The target is a bacterial TfoX N-terminal domain-containing protein.

Target sequence: MPINEKLNDRVREALAELPHVEEKYMFGGVCYMVNDKMCVGVVGDQLMCRVGEENLEAVQERPGCEQMQMNGRPMKAYVLVSEQGMLTNSDFHFWIDTCLAFNPHAKAAAKRKAK

Starting binder sequence: SEAAREFAREVLAYAANPRNRMLVLFYLDQLFTDGDPEDPEERMRARVSREVFAELVPGDAPFLERYRLD

Modelled complex:
């Protein structure tokens, strides 16, 4: 399995008290949907963080942080965080807290009504 | 269209590496959530990304049903 399970355990624990979290193993990683919105994910040793466009500029220079890209196409609201960005528990929770702070402002992908 | 075929080849090649598949998924989600719904190029990229990814990873295709093309 290509994901870091210890990192994933930390994320699961950090989100454990929230009422609307889904942990989904898919597409070679783990995606955490919070309030039916993409929030944070784990791929390999990295955290995929939906931080929002405004926050991206504020956090982009932090250690271990880089703007997420799909084959060279930058994503305005997402960063990848390496272990260098999570050296302390405080660093790790900074990223979780940033994702959770953005989540109420994020748009949900699911536009289908339950039918 | 030729742009759609080129993008499909790009996504297919990129997502052939399993490490890149979550990046494609987040890109797809971004197009449906934060993209410009009136931009024809973004609409094409959203459609193509969803179609190609469903073909590559059919076991996860039910999750992709949340990304409707309107």
């Amino acid at each position: 399995m290509p994901i870091n399970e210890k990192l994933n355990d930390r994320v699961r624990e950090a989100l454990a008290e929230l009422p609307h979290v889904e942990e989904k193993y898919m597409f070679g990683g783990v995606c955490y949907m919070v309030n039916d919105k993409m929030c944070v994910g784990v791929v390999g040793d990295q955290l995929m963080c939906r931080v929002g466009e405004e926050n991206l500029e504020a956090v982009q220079e932090r250690p271990g942080c880089e703007q997420m890209q799909m084959n060279g196409r930058p994503m305005k609201a997402y960063v990848l965080v390496s272990e260098q960005g999570m050296l302390t528990n405080s660093d790790f929770h900074f990223w979780i807290d940033t994702c959770l702070a953005f989540n109420p402002h994020a748009k949900a992908a699911a536009k289908r009504k339950a039918k | 269209s030729e742009a759609a075929r080129e993008f499909a080849r790009e996504v297919l090649a990129y997502a052939a590496n399993p490490r890149n598949r979550m990046l494609v998924l987040f890109y797809l989600d971004q197009l449906f959530t934060d993209g410009d719904p009136e931009d024809p190029e973004e609409r094409m990229r959203a459609r193509v990304s969803r179609e190609v990814f469903a073909e590559l990873v059919p076991g996860d295709a039910p999750f992709l049903e949340r990304y409707r093309l309107d």

All structures and mutation effects here are inferred from computational predictions, and none is measured.

## Candidate 1

D29→V replaces a helix 2 aspartate of the binder that touches target M38 and hydrogen-bonds to target Y78. The mutation likely disfavors complex formation. Valine contacts target M26 and M38 but cannot accept the hydrogen bond, which probably outweighs the added nonpolar contact. D29 stays.

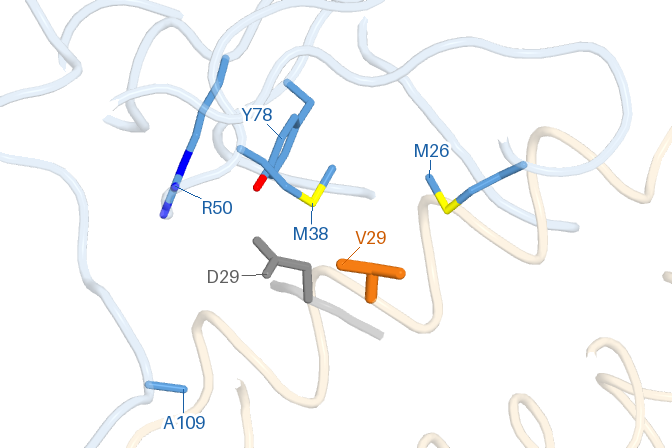
D29→V, with the old side chain gray, the new one orange, and target M26, M38, R50 and Y78 blue. The close-ups each come from a single predicted structure, whose polar contacts are dashed; a bond that most other predictions lack is treated as absent in the text.

## Candidate 2

T33→E and F53→L come together. Binder T33, in helix 2, hydrogen-bonds to target R50 and lies along target K107–A109, while F53, in helix 3, touches target F27. On this prediction, the pair would make binding weaker. Glutamate forms a salt bridge with R50 but leaves A109, and leucine has no steady partner. Either loss could matter, and the pair is dropped.

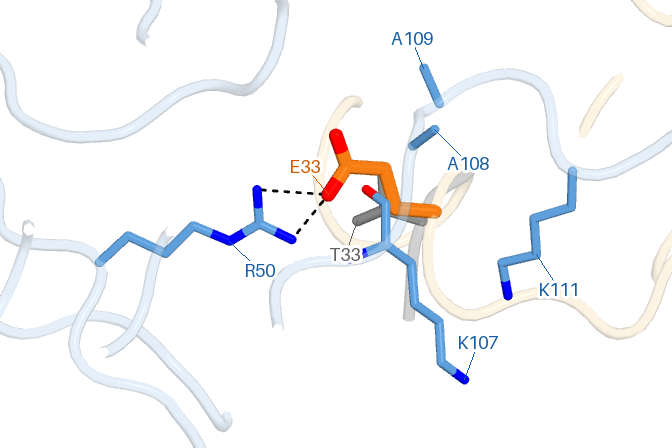
T33→E beside target R50, K107, A108 and A109.

## Candidate 3

L25→F enlarges a helix 2 residue resting against target M26, F27 and M38. There is reason to expect that it makes binding neither stronger nor weaker. The ring keeps M26 and exchanges the other two for target C31, apparently an even trade. L25 stays.

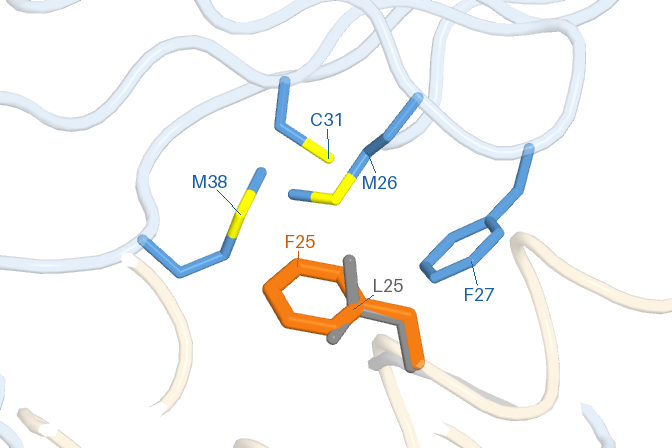
L25→F among target M26, F27, C31 and M38.

## Candidate 4

F32→I replaces a helix 2 ring that only grazes target K111. The mutation likely favors complex formation. Isoleucine settles against target A109, and binder M22 gains target G28 and V30. The smaller side chain may sit more easily beside the target loop carrying A109. This becomes the best design so far.

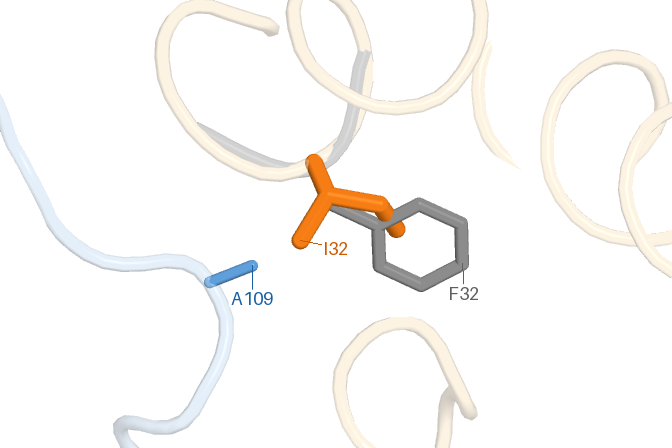
F32→I beside target A109.

## Candidate 5

D29→T is paired with F63→V. Binder D29 now forms a salt bridge with target R50 alongside its earlier contacts, and F63, in helix 4, covers target K24, M26, C31 and M33. On this prediction, the pair would make binding much weaker. No reliable bound arrangement emerges, so new contacts cannot be read. Removing both a carboxylate and a broad ring plausibly undermines two anchors.

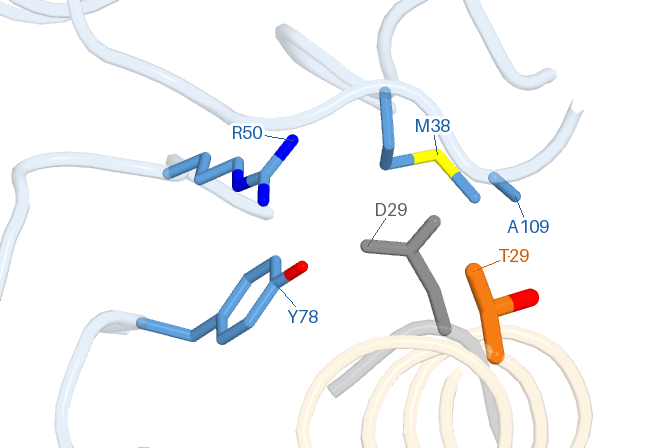
D29→T laid onto the earlier design's pose, near target M38, R50 and Y78.

## Candidate 6

R21→V, in helix 2, accompanies F53→L. Binder R21 touches target F27, and F53 now touches target M26. There is reason to expect that the pair makes binding stronger. Valine reaches both M26 and F27, perhaps suiting this nonpolar patch, while leucine makes no lasting contact. Neither can be credited alone, and both are carried forward. Since F53→L is tolerated here, T33→E looks the likelier liability in candidate 2.

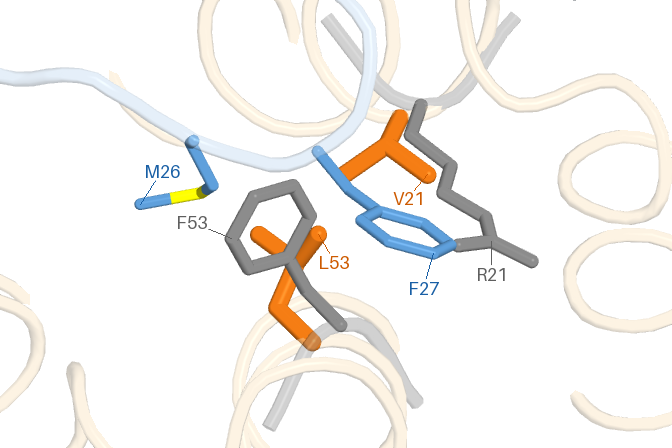
R21→V and F53→L with target M26 and F27.

## Candidate 7

E38→D shortens a binder loop residue with no regular target partner. It likely leaves complex formation unaffected. Aspartate also stays off the target and keeps the charge, which presumably explains the tie. E38 stays.

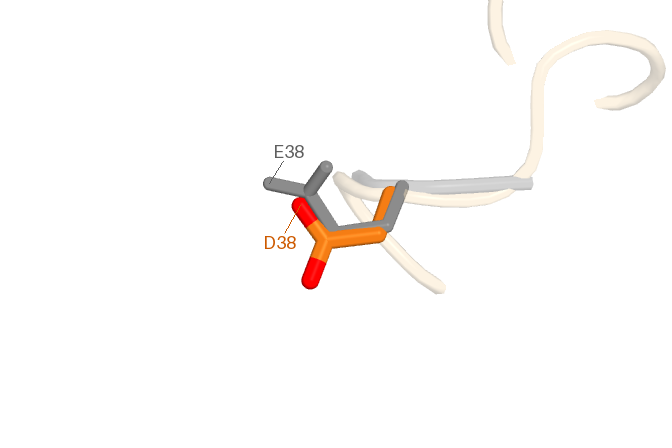
E38→D, with no target residue close enough to draw.

## Candidate 8

Y14→F comes with V21→R, which restores the starting arginine. Binder Y14, in helix 1, touches target M70 and N71 and hydrogen-bonds to the N71 backbone; V21 touches target M26 and F27. On this prediction, the pair would make binding stronger.

Phenylalanine keeps both partners without the hydrogen bond, suggesting that the hydroxyl is dispensable. Arginine touches F27, and neighboring binder M22 gains a backbone-to-backbone hydrogen bond with that same residue. Better seating of helix 2 may be the reason, though neither mutation is isolated. Both enter the best design so far.

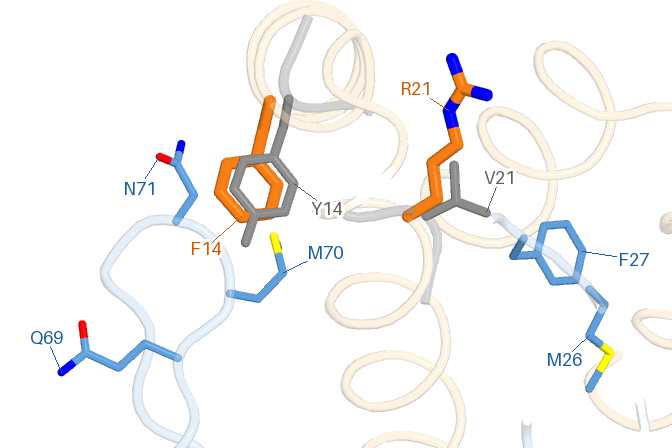
Y14→F and V21→R with target M26, F27, M70 and N71.

## Candidate 9

I32→S is combined with F63→Y. Binder I32 now just brushes target A110, while F63 lies on target K24, M26 and M33. The pair likely disfavors complex formation. Serine skims target A109 and R112, and tyrosine loses M33. Both add a hydroxyl where a nonpolar side chain may fit better.

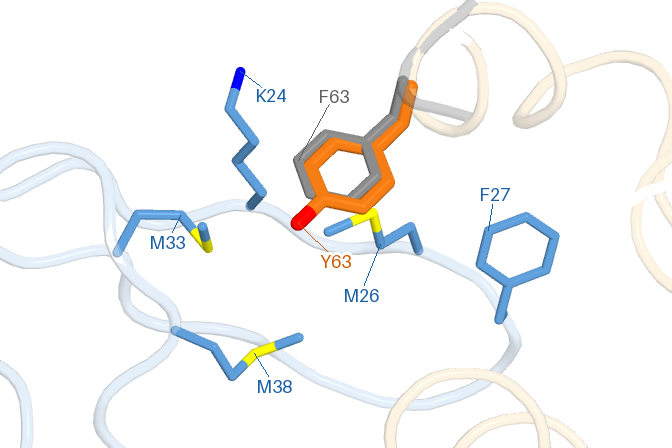
F63→Y beside target K24, M26 and M33.

## Candidate 10

L53→S alters the helix 3 leucine, which now touches target F27. There is reason to expect that it makes binding much weaker. Serine holds no contact, the binder shifts, and binder M22 loses its hold on F27. Leucine also lacks a steady contact in candidate 6, so its main role may be to support the binder's fold with hydrophobic bulk.

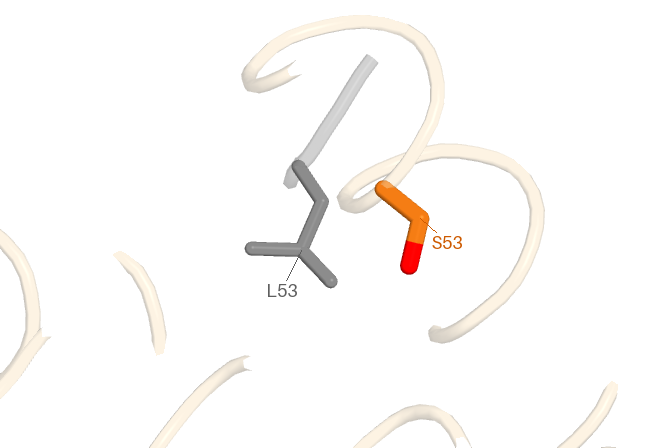
L53→S, with the old binder laid onto the new pose and no target residue near enough to draw.

## Candidate 11

F7→Y and L64→R change helices 1 and 4. Binder F7 rests on target M70 and R73, and L64 on target F27. The pair likely disfavors complex formation strongly. Neither new residue keeps a steady contact, and binder V24 leaves M70. Added polarity may disturb the packing at either site.

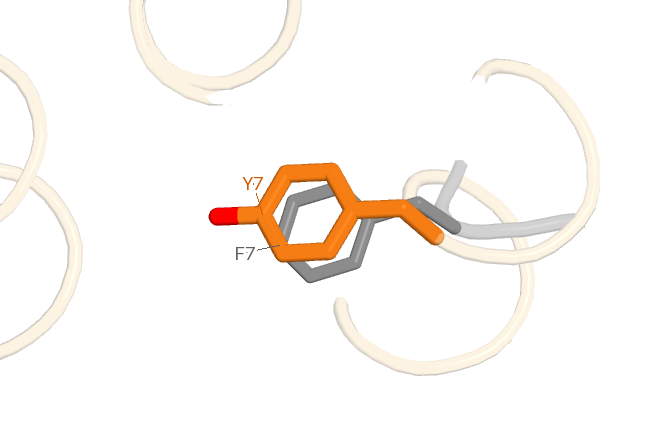
F7→Y, with the old binder laid onto the new pose and no target residue within drawing range.

## Candidate 12

T33→W replaces the threonine that hydrogen-bonds to target R50 and touches target K107 and A109. On this prediction, it would make binding much weaker. Tryptophan meets target A108 and A109 but gives up R50 and K107. Together with the glutamate variant, this suggests that a small, neutral hydrogen-bonding residue suits the site.

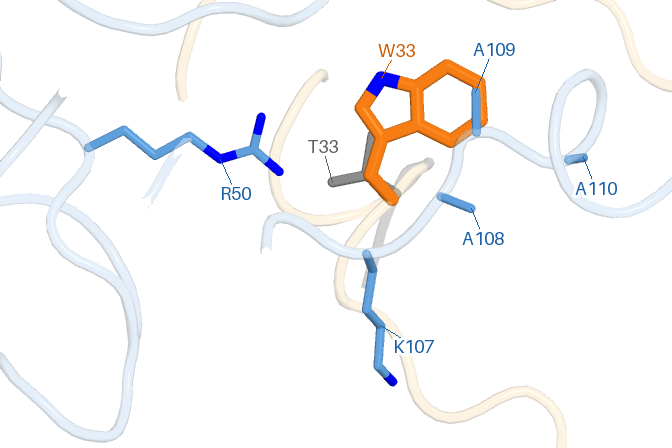
T33→W beside target R50 and K107–A110.

## Candidate 13

D60→Y changes a helix 4 aspartate that touches target M26 and F27 and hydrogen-bonds to the F27 backbone. There is reason to expect that it makes binding much weaker. Tyrosine keeps both neighbors but bonds to the backbone of target Y25 instead, and binder M22 loses its own bond to F27. A short carboxylate probably fits this loop edge better.

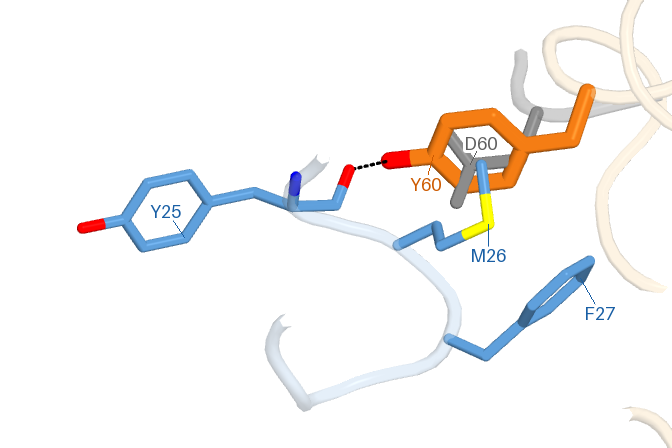
D60→Y beside target Y25, M26 and F27.

## Candidate 14

F26→Y comes with D60→N. Binder F26, in helix 2, sits among target M38, M48, M68 and Y78, while D60 holds the backbone of target F27. The pair likely disfavors complex formation strongly. Tyrosine retains its partners and adds target C31, but asparagine only grazes target M26. The cost could lie in placing a hydroxyl among methionines, losing the backbone bond, or both.

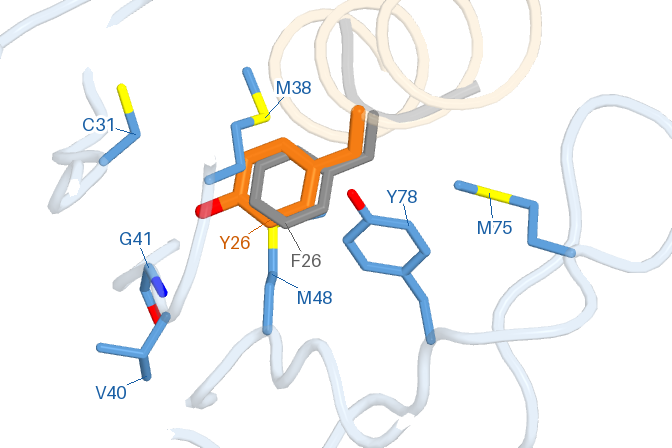
F26→Y among target C31, M38, M48 and Y78.

## Candidate 15

E10→R is paired with L69→R. Binder E10, in helix 1, hydrogen-bonds to target N71 and forms a salt bridge with target R73; L69, in the tail, hardly reaches target R112. On this prediction, the pair would make binding much weaker. Neither arginine finds a stable partner, and binder F7 loses its contacts. Charge reversal beside R73 is a plausible cause, though it is not tested alone.

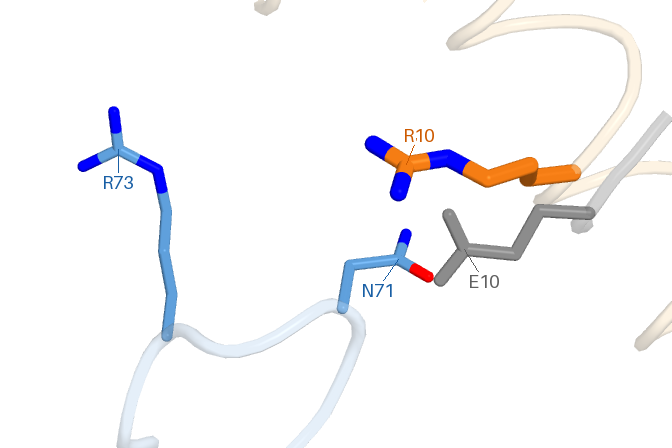
E10→R near target N71 and R73.

## Candidate 16

E10→K and F63→L alter the binder's contacts with target N71 and R73, and with target K24, M26 and M33, respectively. There is reason to expect that the pair makes binding much weaker. Lysine merely brushes N71, and leucine keeps only M26. Repulsion from R73 and the smaller nonpolar surface may both contribute.

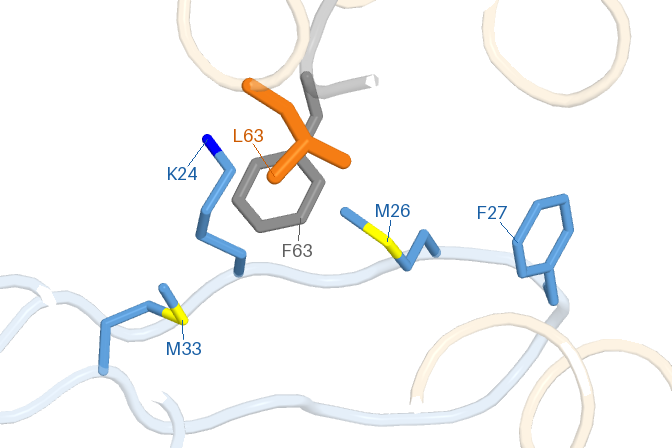
F63→L beside target K24, M26 and M33.

## Candidate 17

R21→K keeps the charge of a binder residue lying against target F27. It likely disfavors complex formation strongly. Lysine still touches F27, although binder M22 loses its backbone bond there. Candidate 6 fares well with valine and without that bond, so the contacts do not explain so large a drop.

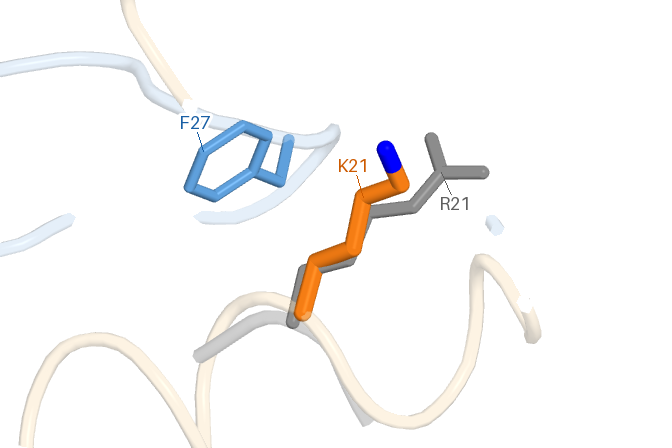
R21→K beside target F27.

## Candidate 18

F7→D accompanies M22→R. Binder F7 touches target M70 and R73. M22, in helix 2, bonds to the backbone of target F27 and nestles among target F27, G29, V30, C31, V43 and M48. On this prediction, the pair would make binding much weaker. The modelled complex is too uncertain to assign contacts. A charge in that largely nonpolar pocket is probably costly, as losing the ring may be.

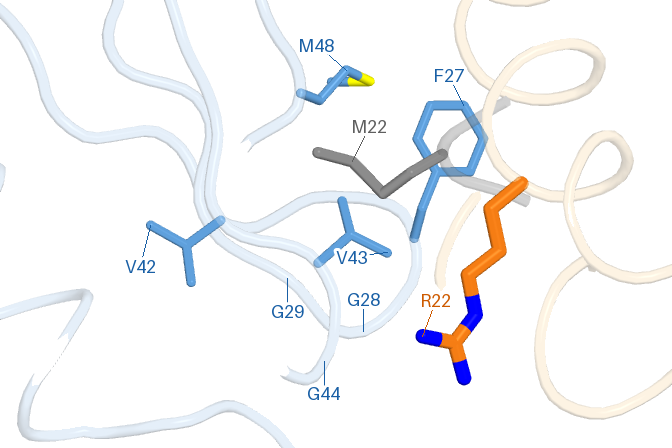
M22→R near target F27, G29, V43 and M48.

## Candidate 19

V24→W comes with R68→Y. Binder V24, in helix 2, touches target M70, and R68, in the tail, skims target R112. There is reason to expect that the pair makes binding much weaker. Tyrosine gains target A109, but tryptophan scarcely meets M70, and binder L23 leaves target M68. The bulky indole may unsettle helix 2, though the two effects cannot be separated.

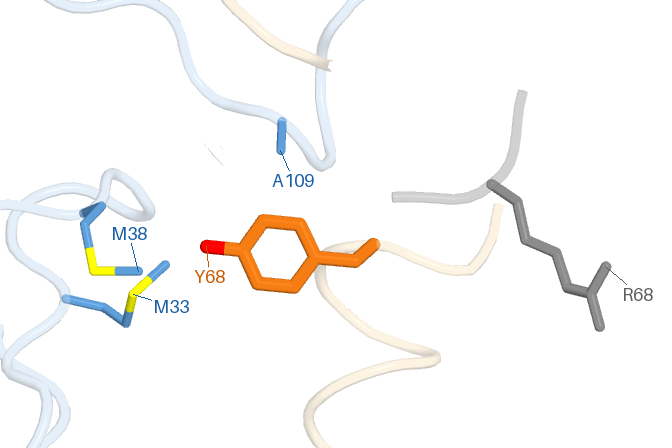
R68→Y, with the old binder laid onto the new pose, near target M33, M38 and A109.

## What the predictions favor

Candidate 8 is the best design overall, with much stronger predicted binding than the start and a confidently modelled interface. It carries Y14→F, F32→I and F53→L.

Final binder sequence: SEAAREFAREVLAFAANPRNRMLVLFYLDQLITDGDPEDPEERMRARVSREVLAELVPGDAPFLERYRLD

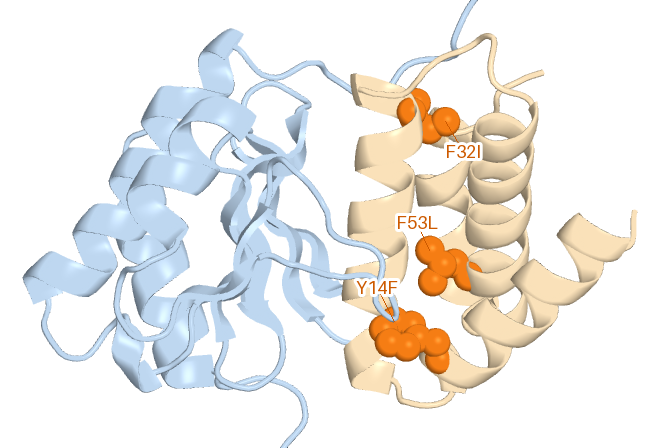
The final complex, with the target pale blue, the binder pale orange, and side chains that differ from the start as orange spheres.

The predictions favor a nonpolar center on binder helix 2, with M22 in the pocket beside target F27 and binder F26 among the target's methionines. Binder F7 and F14 flank it at target M70, L53 and L64 at target F27, and F63 at target M26 and M33. Isoleucine is favored over phenylalanine at binder position 32, and arginine over lysine at 21.

The favored polar contacts pair binder E10 with target N71 and R73, D29 with target R50 and Y78, T33 with target R50, and D60 with the backbone of target F27.

Single mutations argue against valine at binder position 29, large aromatics at 33 or 60, and serine at 53. Paired mutations argue, less specifically, against positive charge at 10, bulk at 24, smaller side chains at 63, and added hydroxyls or charges on the binder's nonpolar contact residues.